Designing a minibinder against an NYN domain-containing protein

How does a small protein hold on to a surface that is part grease and part charge? That is the problem posed by our target, an NYN domain-containing protein from Actinomycetes. The site has a helix rich in alanine, leucine and methionine, and beside it a stretch carrying prolines, arginines and an aspartate. A partner has to cover the nonpolar atoms while leaving the polar ones with water or something just as good.

Here is the target: MTTYLLIDGENIDATLGMSVLGRRPNPDERPRWDRVLGFPEEAWGVSARGLFFLNASSGQMPMSFVQALLAMNFHPIPLASDGDEKVVDVGIQRTLEAIGEQQDGDVLLASHDGDFVPQVEALLQQGRRVGVLCFREFLSAQLAELDGIEIYDLESDVQAFNTALPRVKIIPLYQFDPTKYL

And here is our starting minibinder, 70 residues long: SREEIRRLERRLERIAREQGYSKTSEYFQDKLIPIMDAEDFDEALEELKRRDPVFRRAWELFLRLQEAAQ

In silico complex, binder last:
């Protein structure tokens, strides 16, 4: 049985920059990817195959950066298209569909994007375990509402950051412990 | 070949264990993450190779492993 960690890196970085910080992130404000890759073992007790989706349509991507991802046990998936397609979104959608055609396979998805709702819903209906790694307040409501989906916050649950981010801490109702406030 | 791939993997695993890591990827994570955000990644990588000869050898073995796996 394989667990897959699908990384929509551009979506995570754009949300961090545009929605959380309101500016380009400093290097020390970006996620520690070793903690993201280690999270499936920490939370689910499994090792995961980390797939890192990259938009390579411009043709300008340092080979050494791709090699560094490989050395850290991510599988970089550089995608290109001639059209106006969101190449990373399409690549992740097709990957989710292919996982659904396998005998088994659970998924952790690092993204906020609601474009994945049909594929995630199909996996959940098959009895697969699906979790999302995100900034909770920016996750697509359509994804968050799917029955059985697990939501993990990149800062509070994954602890992927060495620097405190300027966020309001949203407490999911199922995690709320009122005795801590009495 | 599969024999060469296994030899290279074992050599990398030995370096990682000697440096205190149970997995090769954990060793590379500790060495590479501090430079992943560099403005010039290639320059930062070359500087790391110069200051850390053990990392340089591990990196060279990793590149040979990738080539053998094609």
């Amino acid at each position: 049985m394989t667990t897959y960690l699908l990384i929509d890196g551009e979506n995570i970085d754009a949300t961090l920059g545009m929605s959380v910080l309101g500016r380009r992130p400093n290097p020390d404000e970006r996620p520690r990817w070793d903690r993201v890759l280690g999270f499936p073992e920490e939370a689910w007790g499994v090792s995961a195959r980390g797939l890192f989706f990259l938009n390579a349509s411009s043709g300008q991507m340092p080979m050494s950066f791709v090699q560094a991802l490989l050395a850290m046990n991510f599988h970089p998936i550089p995608l290109a298209s001639d059209g106006d397609e969101k190449v990373v979104d399409v690549g992740i959608q097709r990957t989710l569909e292919a996982i659904g055609e396998q005998q088994d396979g659970d998924v952790l998805l690092a993204s906020h994007d609601g474009d994945f709702v049909p594929q995630v819903e199909a996996l959940l209906q098959q009895g697969r375990r699906v979790g999302v790694l995100c900034f909770r307040e920016f996750l697509s409501a359509q994804l968050a509402e799917l029955d059985g989906i697990e939501i993990y916050d990149l800062e509070s649950d994954v602890q992927a950051f060495n620097t405190a981010l300027p966020r309001v801490k949203i407490i999911p109702l199922y995690q709320f412990d009122p005795t801590k406030y009495l | 070949s599969r024999e060469e791939i296994r030899r290279l993997e074992r050599r990398l695993e030995r370096i990682a264990r000697e440096q205190g890591y149970s997995k090769t990827s954990e060793y590379f994570q500790d060495k590479l993450i501090p430079i992943m955000d560099a403005e010039d990644f290639d320059e930062a990588l070359e500087e790391l190779k110069r200051r850390d000869p053990v990392f340089r050898r591990a990196w060279e073995l990793f590149l040979r492993l990738q080539e053998a796996a094609q």

Every structure and binding effect we discuss is computed, and none is measured. Each step makes one or two swaps in the running best, which at first is the starting design.

1. We begin with p.Leu63Met in the binder's fourth helix, where leucine rests against the target's Gln67. With this swap, the binder is predicted to hold the target much as before. Methionine reaches the same glutamine, so the two side chains probably do the same job. We keep leucine.

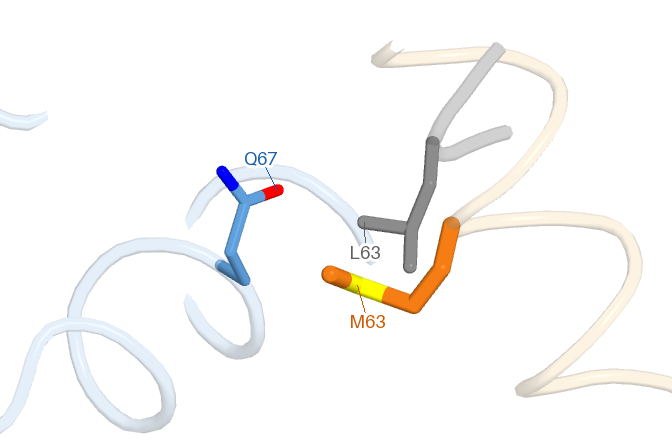
The p.Leu63Met swap beside the target's Gln67, with the old side chain in gray, the new in orange and the target in blue. Here and below, any dashes link polar atoms that lie close in one sampled model; some don't hold up in repeat predictions, and the text doesn't count them.

2. Next door is p.Phe62Leu. The binder's phenylalanine lies across Gln67, Leu70 and Ala71 of the target helix. Predicted affinity is diminished versus the running best. Leucine reaches only Ala71, and the binder's Met36 also loses touch with the target's Ala68. The ring seems to span a patch too wide for leucine, so phenylalanine stays.

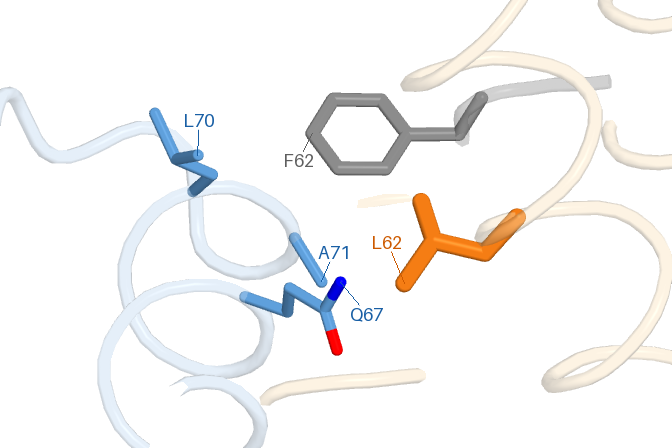
The p.Phe62Leu swap with the target's Gln67, Leu70 and Ala71.

3. Now to the binder's second helix and p.Ser25Asn, where serine touches the target's Met72. Following this swap, the target is expected to be bound about as well as by the running best. Asparagine keeps Met72 and adds the target's Asn73, but that extra reach apparently buys little. We stay with serine.

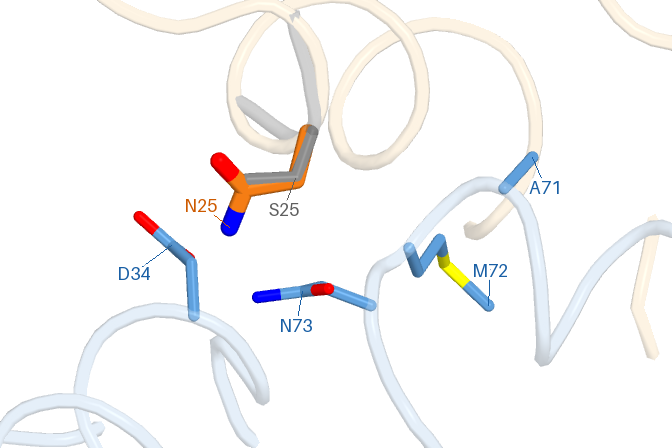
The p.Ser25Asn swap near the target's Met72 and Asn73, with the old binder laid onto the new pose.

4. One turn along, p.Phe28Ile replaces a ring that sits against the target's Ala71. This binder is computed to bind far more weakly than the running best. No reliable arrangement of the complex emerges, so we have no new contacts to read. Perhaps a residue as small as alanine leaves room that a broad ring fills and isoleucine cannot. Phenylalanine remains.

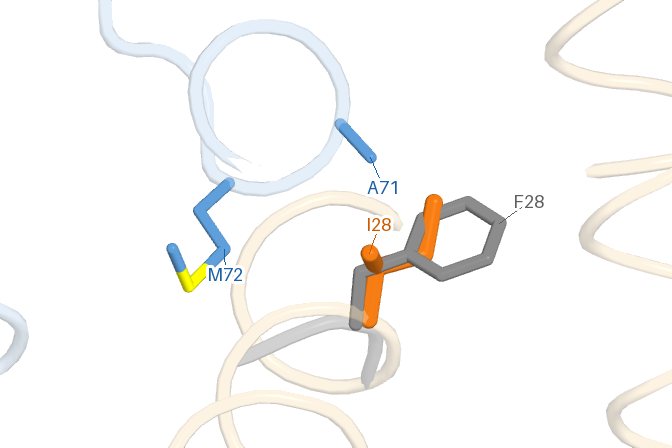
The p.Phe28Ile variant laid onto the earlier design's pose, beside the target's Ala71 and Met72.

5. Here we have a pair, p.Gln29Ile/p.Met36Leu. Gln29, in the binder's second helix, meets the target's Asp34 and Met72. Met36, in the loop that follows, lies among the target's Phe65, Ala68, Leu69 and Met72. With both swaps, the prediction is that the binder may well bind less avidly. Isoleucine keeps the glutamine's partners, leucine loses Ala68, and the binder's Asp42 picks up the target's Pro62. Poorer filling at position 36 is plausible, but we cannot separate the two swaps. Neither goes forward.

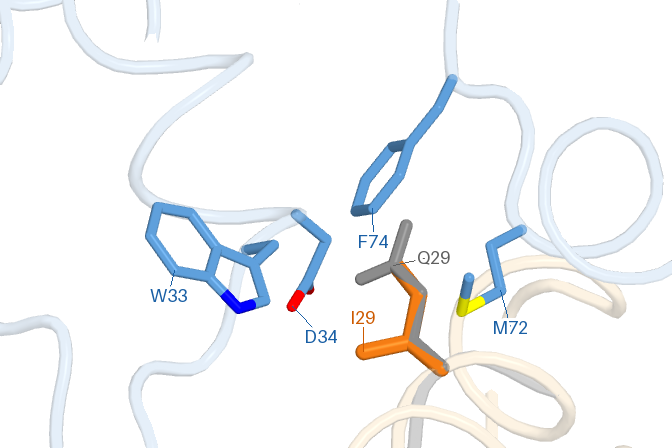
The p.Gln29Ile swap near the target's Trp33, Asp34, Met72 and Phe74, with the old binder laid onto the new pose.

6. With p.Leu63Ala we return to the leucine that leans on the target's Gln67. Modelled affinity is essentially retained from the running best. Alanine only grazes the glutamine, which, together with the methionine result, suggests that this contact contributes little. The running best is unchanged.

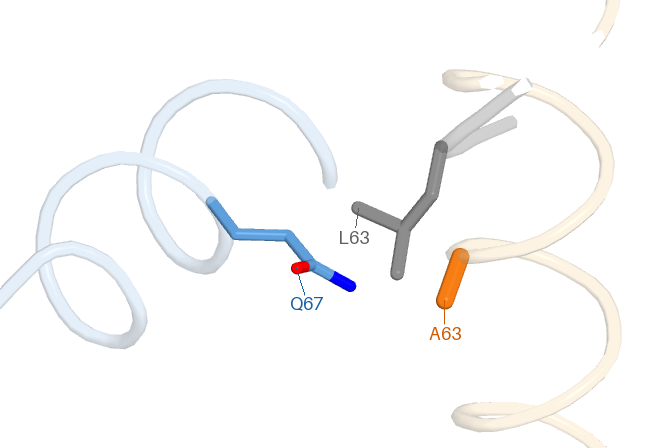
The p.Leu63Ala swap next to the target's Gln67.

7. Consider p.Ile33Arg, at the end of the binder's second helix, where isoleucine contacts the target's Arg32 and Met72. Following the swap, we expect the target to be bound about as well as before. The new arginine lies against Arg32, putting like charges close together, while the binder's Glu39 gains a salt bridge to the target's Arg24. Cost and gain may cancel. We keep isoleucine.

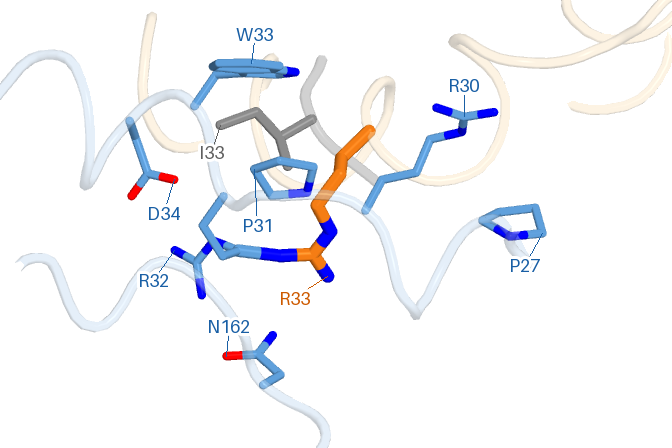
The p.Ile33Arg swap among target residues including Pro27, Arg30 and Arg32.

8. Another pair is p.Glu26Ser/p.Met36Trp. Glu26, in the binder's second helix, has no lasting contact with the target, and Met36 is the loop residue beside the target's Phe65, Ala68, Leu69 and Met72. This binder is predicted to bind more strongly than the running best. Tryptophan gives up Ala68 but reaches Phe52 on a target strand. Ser26 hydrogen-bonds to the target's Asp34, and the binder's Gln29 gains a hydrogen bond to the backbone of the target's Pro31. Deeper nonpolar burial could help, as could removing a negative charge near Asp34, so neither swap gets sole credit. Both enter the running best.

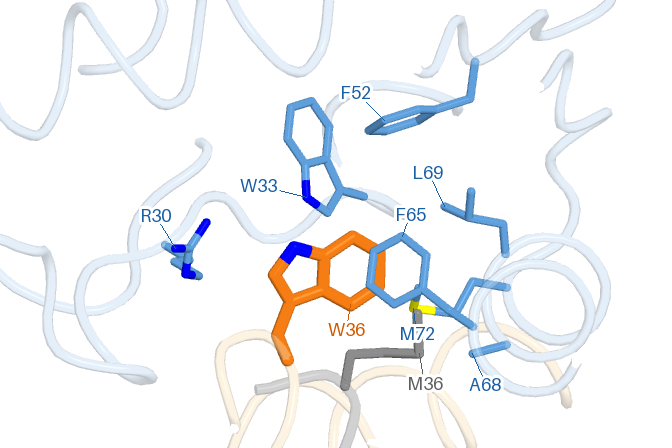
The p.Met36Trp swap among target residues including Phe52, Phe65, Leu69 and Met72.

9. Now take p.Trp36Tyr/p.Leu45Tyr. The tryptophan contacts the target's Phe52, Phe65, Leu69 and Met72, while Leu45, in the binder's third helix, just brushes the target's Ser64. With these swaps, the binder is expected to bind far less avidly. The complex cannot be placed with confidence. Tyrosine may fill the tryptophan's space poorly, or extra bulk at position 45 may crowd the interface, but we have no contacts to decide by. Both are dropped.

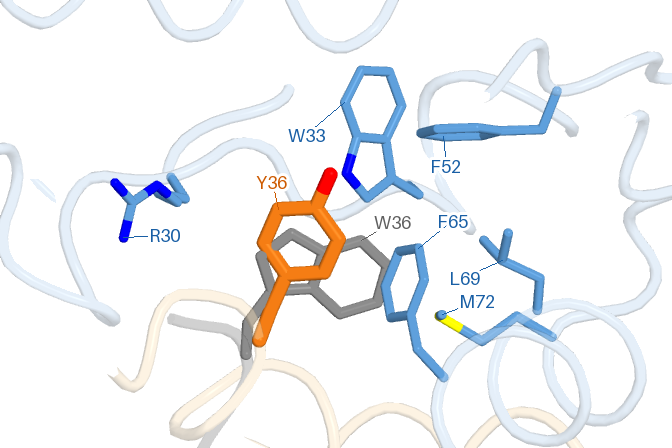
The p.Trp36Tyr swap with target residues including Trp33, Phe52, Phe65 and Leu69.

10. In p.Asp30Gly, the old residue sits in the binder's second helix and forms a salt bridge with the target's Arg32. Computed affinity falls below that of the running best. Glycine makes no lasting contact, and its neighbours suffer too: the binder's Ser26 loses its hydrogen bond to the target's Asp34, and the binder's Gln29 lets go of the target's Pro31 and Arg32, though it gains a backbone hydrogen bond at the target's Met72. The lost charge pair and a more flexible helix are both likely causes. Aspartate stays.

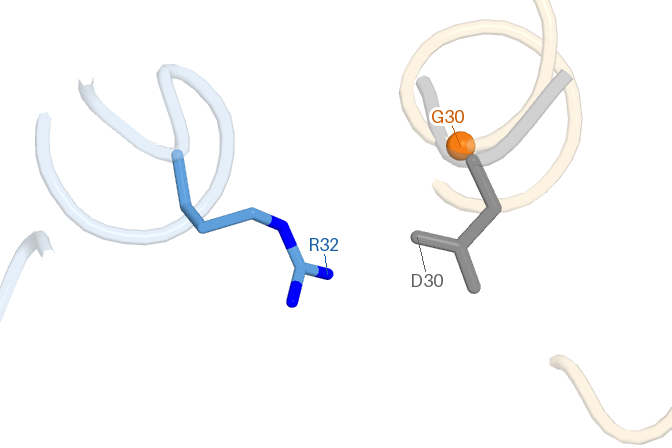
The p.Asp30Gly swap beside the target's Arg32.

11. Next comes p.Gln29Val. This glutamine hydrogen-bonds to the target backbone at Pro31, Trp33 and Asp34, and lies against the target's Arg32, Trp33 and Met72. Following the swap, the target is predicted to be bound far better than by the running best. Valine has none of those hydrogen bonds and nestles against Arg32, Asp34 and Met72. The binder's Ser25 now reaches the target's Asn73, and its Trp36 reaches the target's Trp33. A compact side chain probably lets the surfaces settle together, and the glutamine's bonds may scarcely have repaid the cost of shedding water. Valine is carried forward.

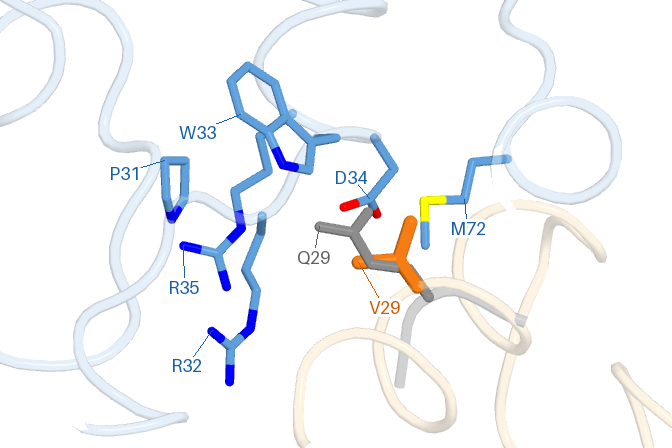
The p.Gln29Val swap among target residues including Arg32, Trp33, Asp34 and Met72.

12. Still in the second helix, p.Leu32Phe changes a leucine that touches the target's Ala68 and Met72. As modelled, this binder binds more strongly than the running best. The ring contacts only Ala68. Elsewhere, the binder's Val29 and Ile33 gain the target's Trp33 and Pro27 respectively, while its Phe41 and Phe62 lose the target's Ala68 and Gln67. The ring may cover the alanine better, though these mixed changes do not clearly explain the gain. Phenylalanine joins the running best.

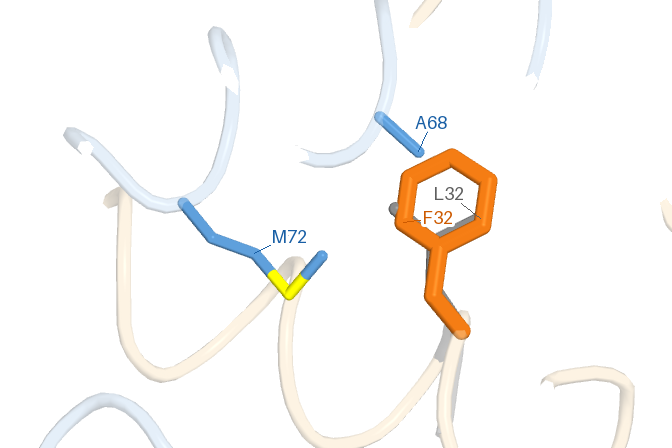
The p.Leu32Phe swap with the target's Ala68 and Met72.

13. With p.Val29Thr we revisit the valine, now surrounded by the target's Arg32, Trp33, Asp34 and Met72. On the prediction, the binder may well bind just as before. Threonine keeps all these partners except Trp33. It has nearly valine's shape, so shape seems to matter more here than strict hydrophobicity. We keep valine.

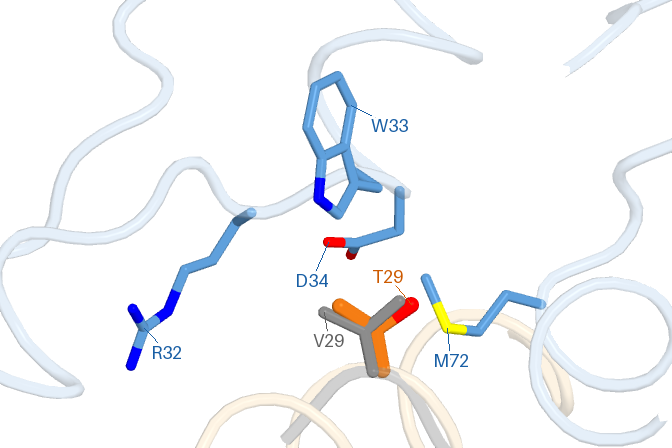
The p.Val29Thr swap with the target's Arg32, Trp33, Asp34 and Met72.

14. In p.Ile33Gln, the isoleucine we replace now rests on Pro27 and Arg30 of the target loop. Predicted affinity is diminished versus the running best. Glutamine hydrogen-bonds to the target backbone at Pro27, Arg30 and Pro31 and touches its Arg32, but the binder's Val29 loses the target's Trp33, and its Pro34 loses Pro27. The new bonds apparently fail to repay the disturbed fit. Since arginine is tolerated in an earlier setting, polarity alone is unlikely to be the reason. Isoleucine stays.

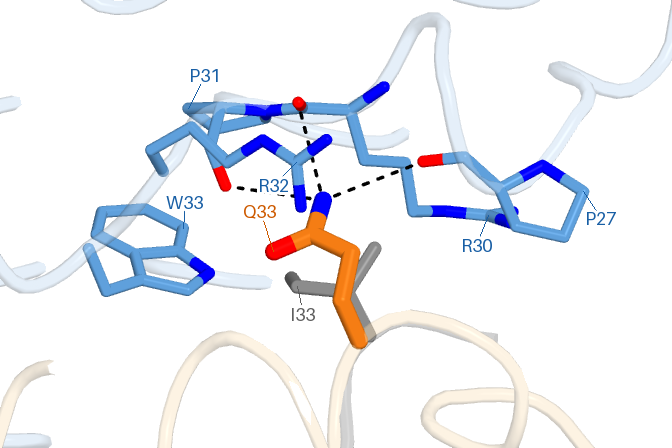
The p.Ile33Gln swap beside target residues including Pro27, Arg30, Pro31 and Arg32.

15. Now consider p.Val29Asn/p.Trp59Gln. The valine sits among the target's Arg32, Trp33, Asp34 and Met72, and Trp59, in the binder's fourth helix, covers the target's Gln67 and Ala68. Following these swaps, the target is expected to be bound far worse than by the running best. Asparagine hydrogen-bonds to Asp34 and to the backbone of Trp33 and Asp34, while Gln59 finds no stable partner. The binder's Ser26 no longer presses against Asp34, and its Ile33 leaves the target's Pro27 and Arg30. Losing the aromatic cover and disturbing the fit at position 29 could each be responsible. We keep neither.

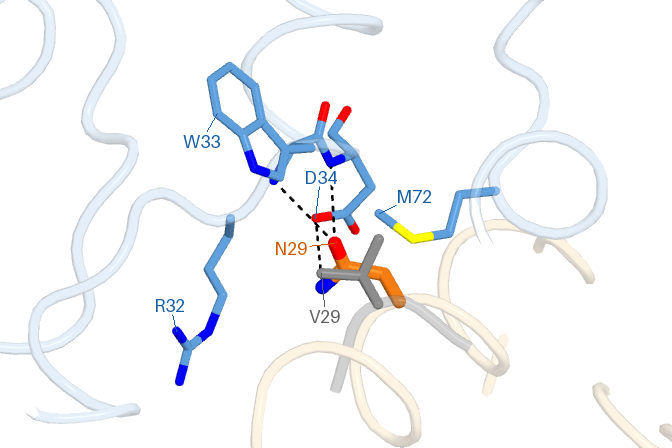
The p.Val29Asn swap with the target's Arg32, Trp33, Asp34 and Met72.

Our best design overall comes from step 12 and carries p.Glu26Ser/p.Gln29Val/p.Leu32Phe/p.Met36Trp. It is predicted to bind far better than the start, with a confidently modelled interface.

Here is its sequence: SREEIRRLERRLERIAREQGYSKTSSYFVDKFIPIWDAEDFDEALEELKRRDPVFRRAWELFLRLQEAAQ

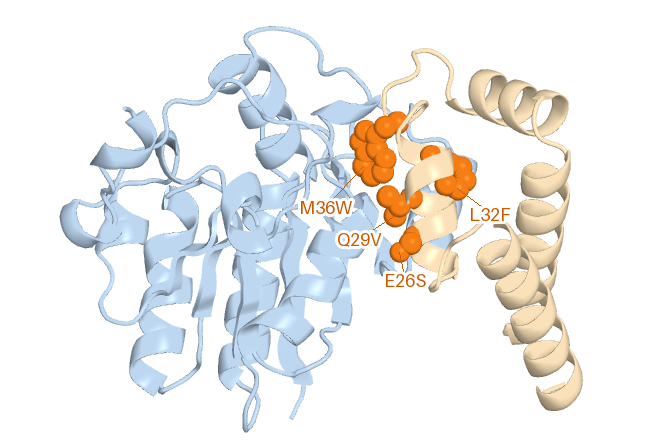
The whole final complex, with the target in pale blue, the binder in pale orange and the side chains that differ from the start as orange spheres.

So what does this target want? The predictions favor aromatic cover for its helix: binder Phe28 over the target's Ala71, Phe32 over its Ala68, and Phe62 across its Leu70 and Ala71. They also favor designs with binder Trp36 reaching into the nonpolar cluster around the target's Phe52, and binder Trp59 over the target's Gln67 and Ala68, although the evidence for both comes from paired swaps.

Toward the charged side, they favor a compact, branched valine or threonine at binder position 29, isoleucine at 33, and aspartate at 30 to meet the target's Arg32. Serine at 26 appears to suit the target's Asp34, though it too is never tested alone. Binder positions 25 and 63 tolerate the swaps tried. What the predictions discourage is shrinking the interface rings, putting glycine in place of the salt-bridging aspartate, and trading a snug nonpolar fit for extra hydrogen bonds.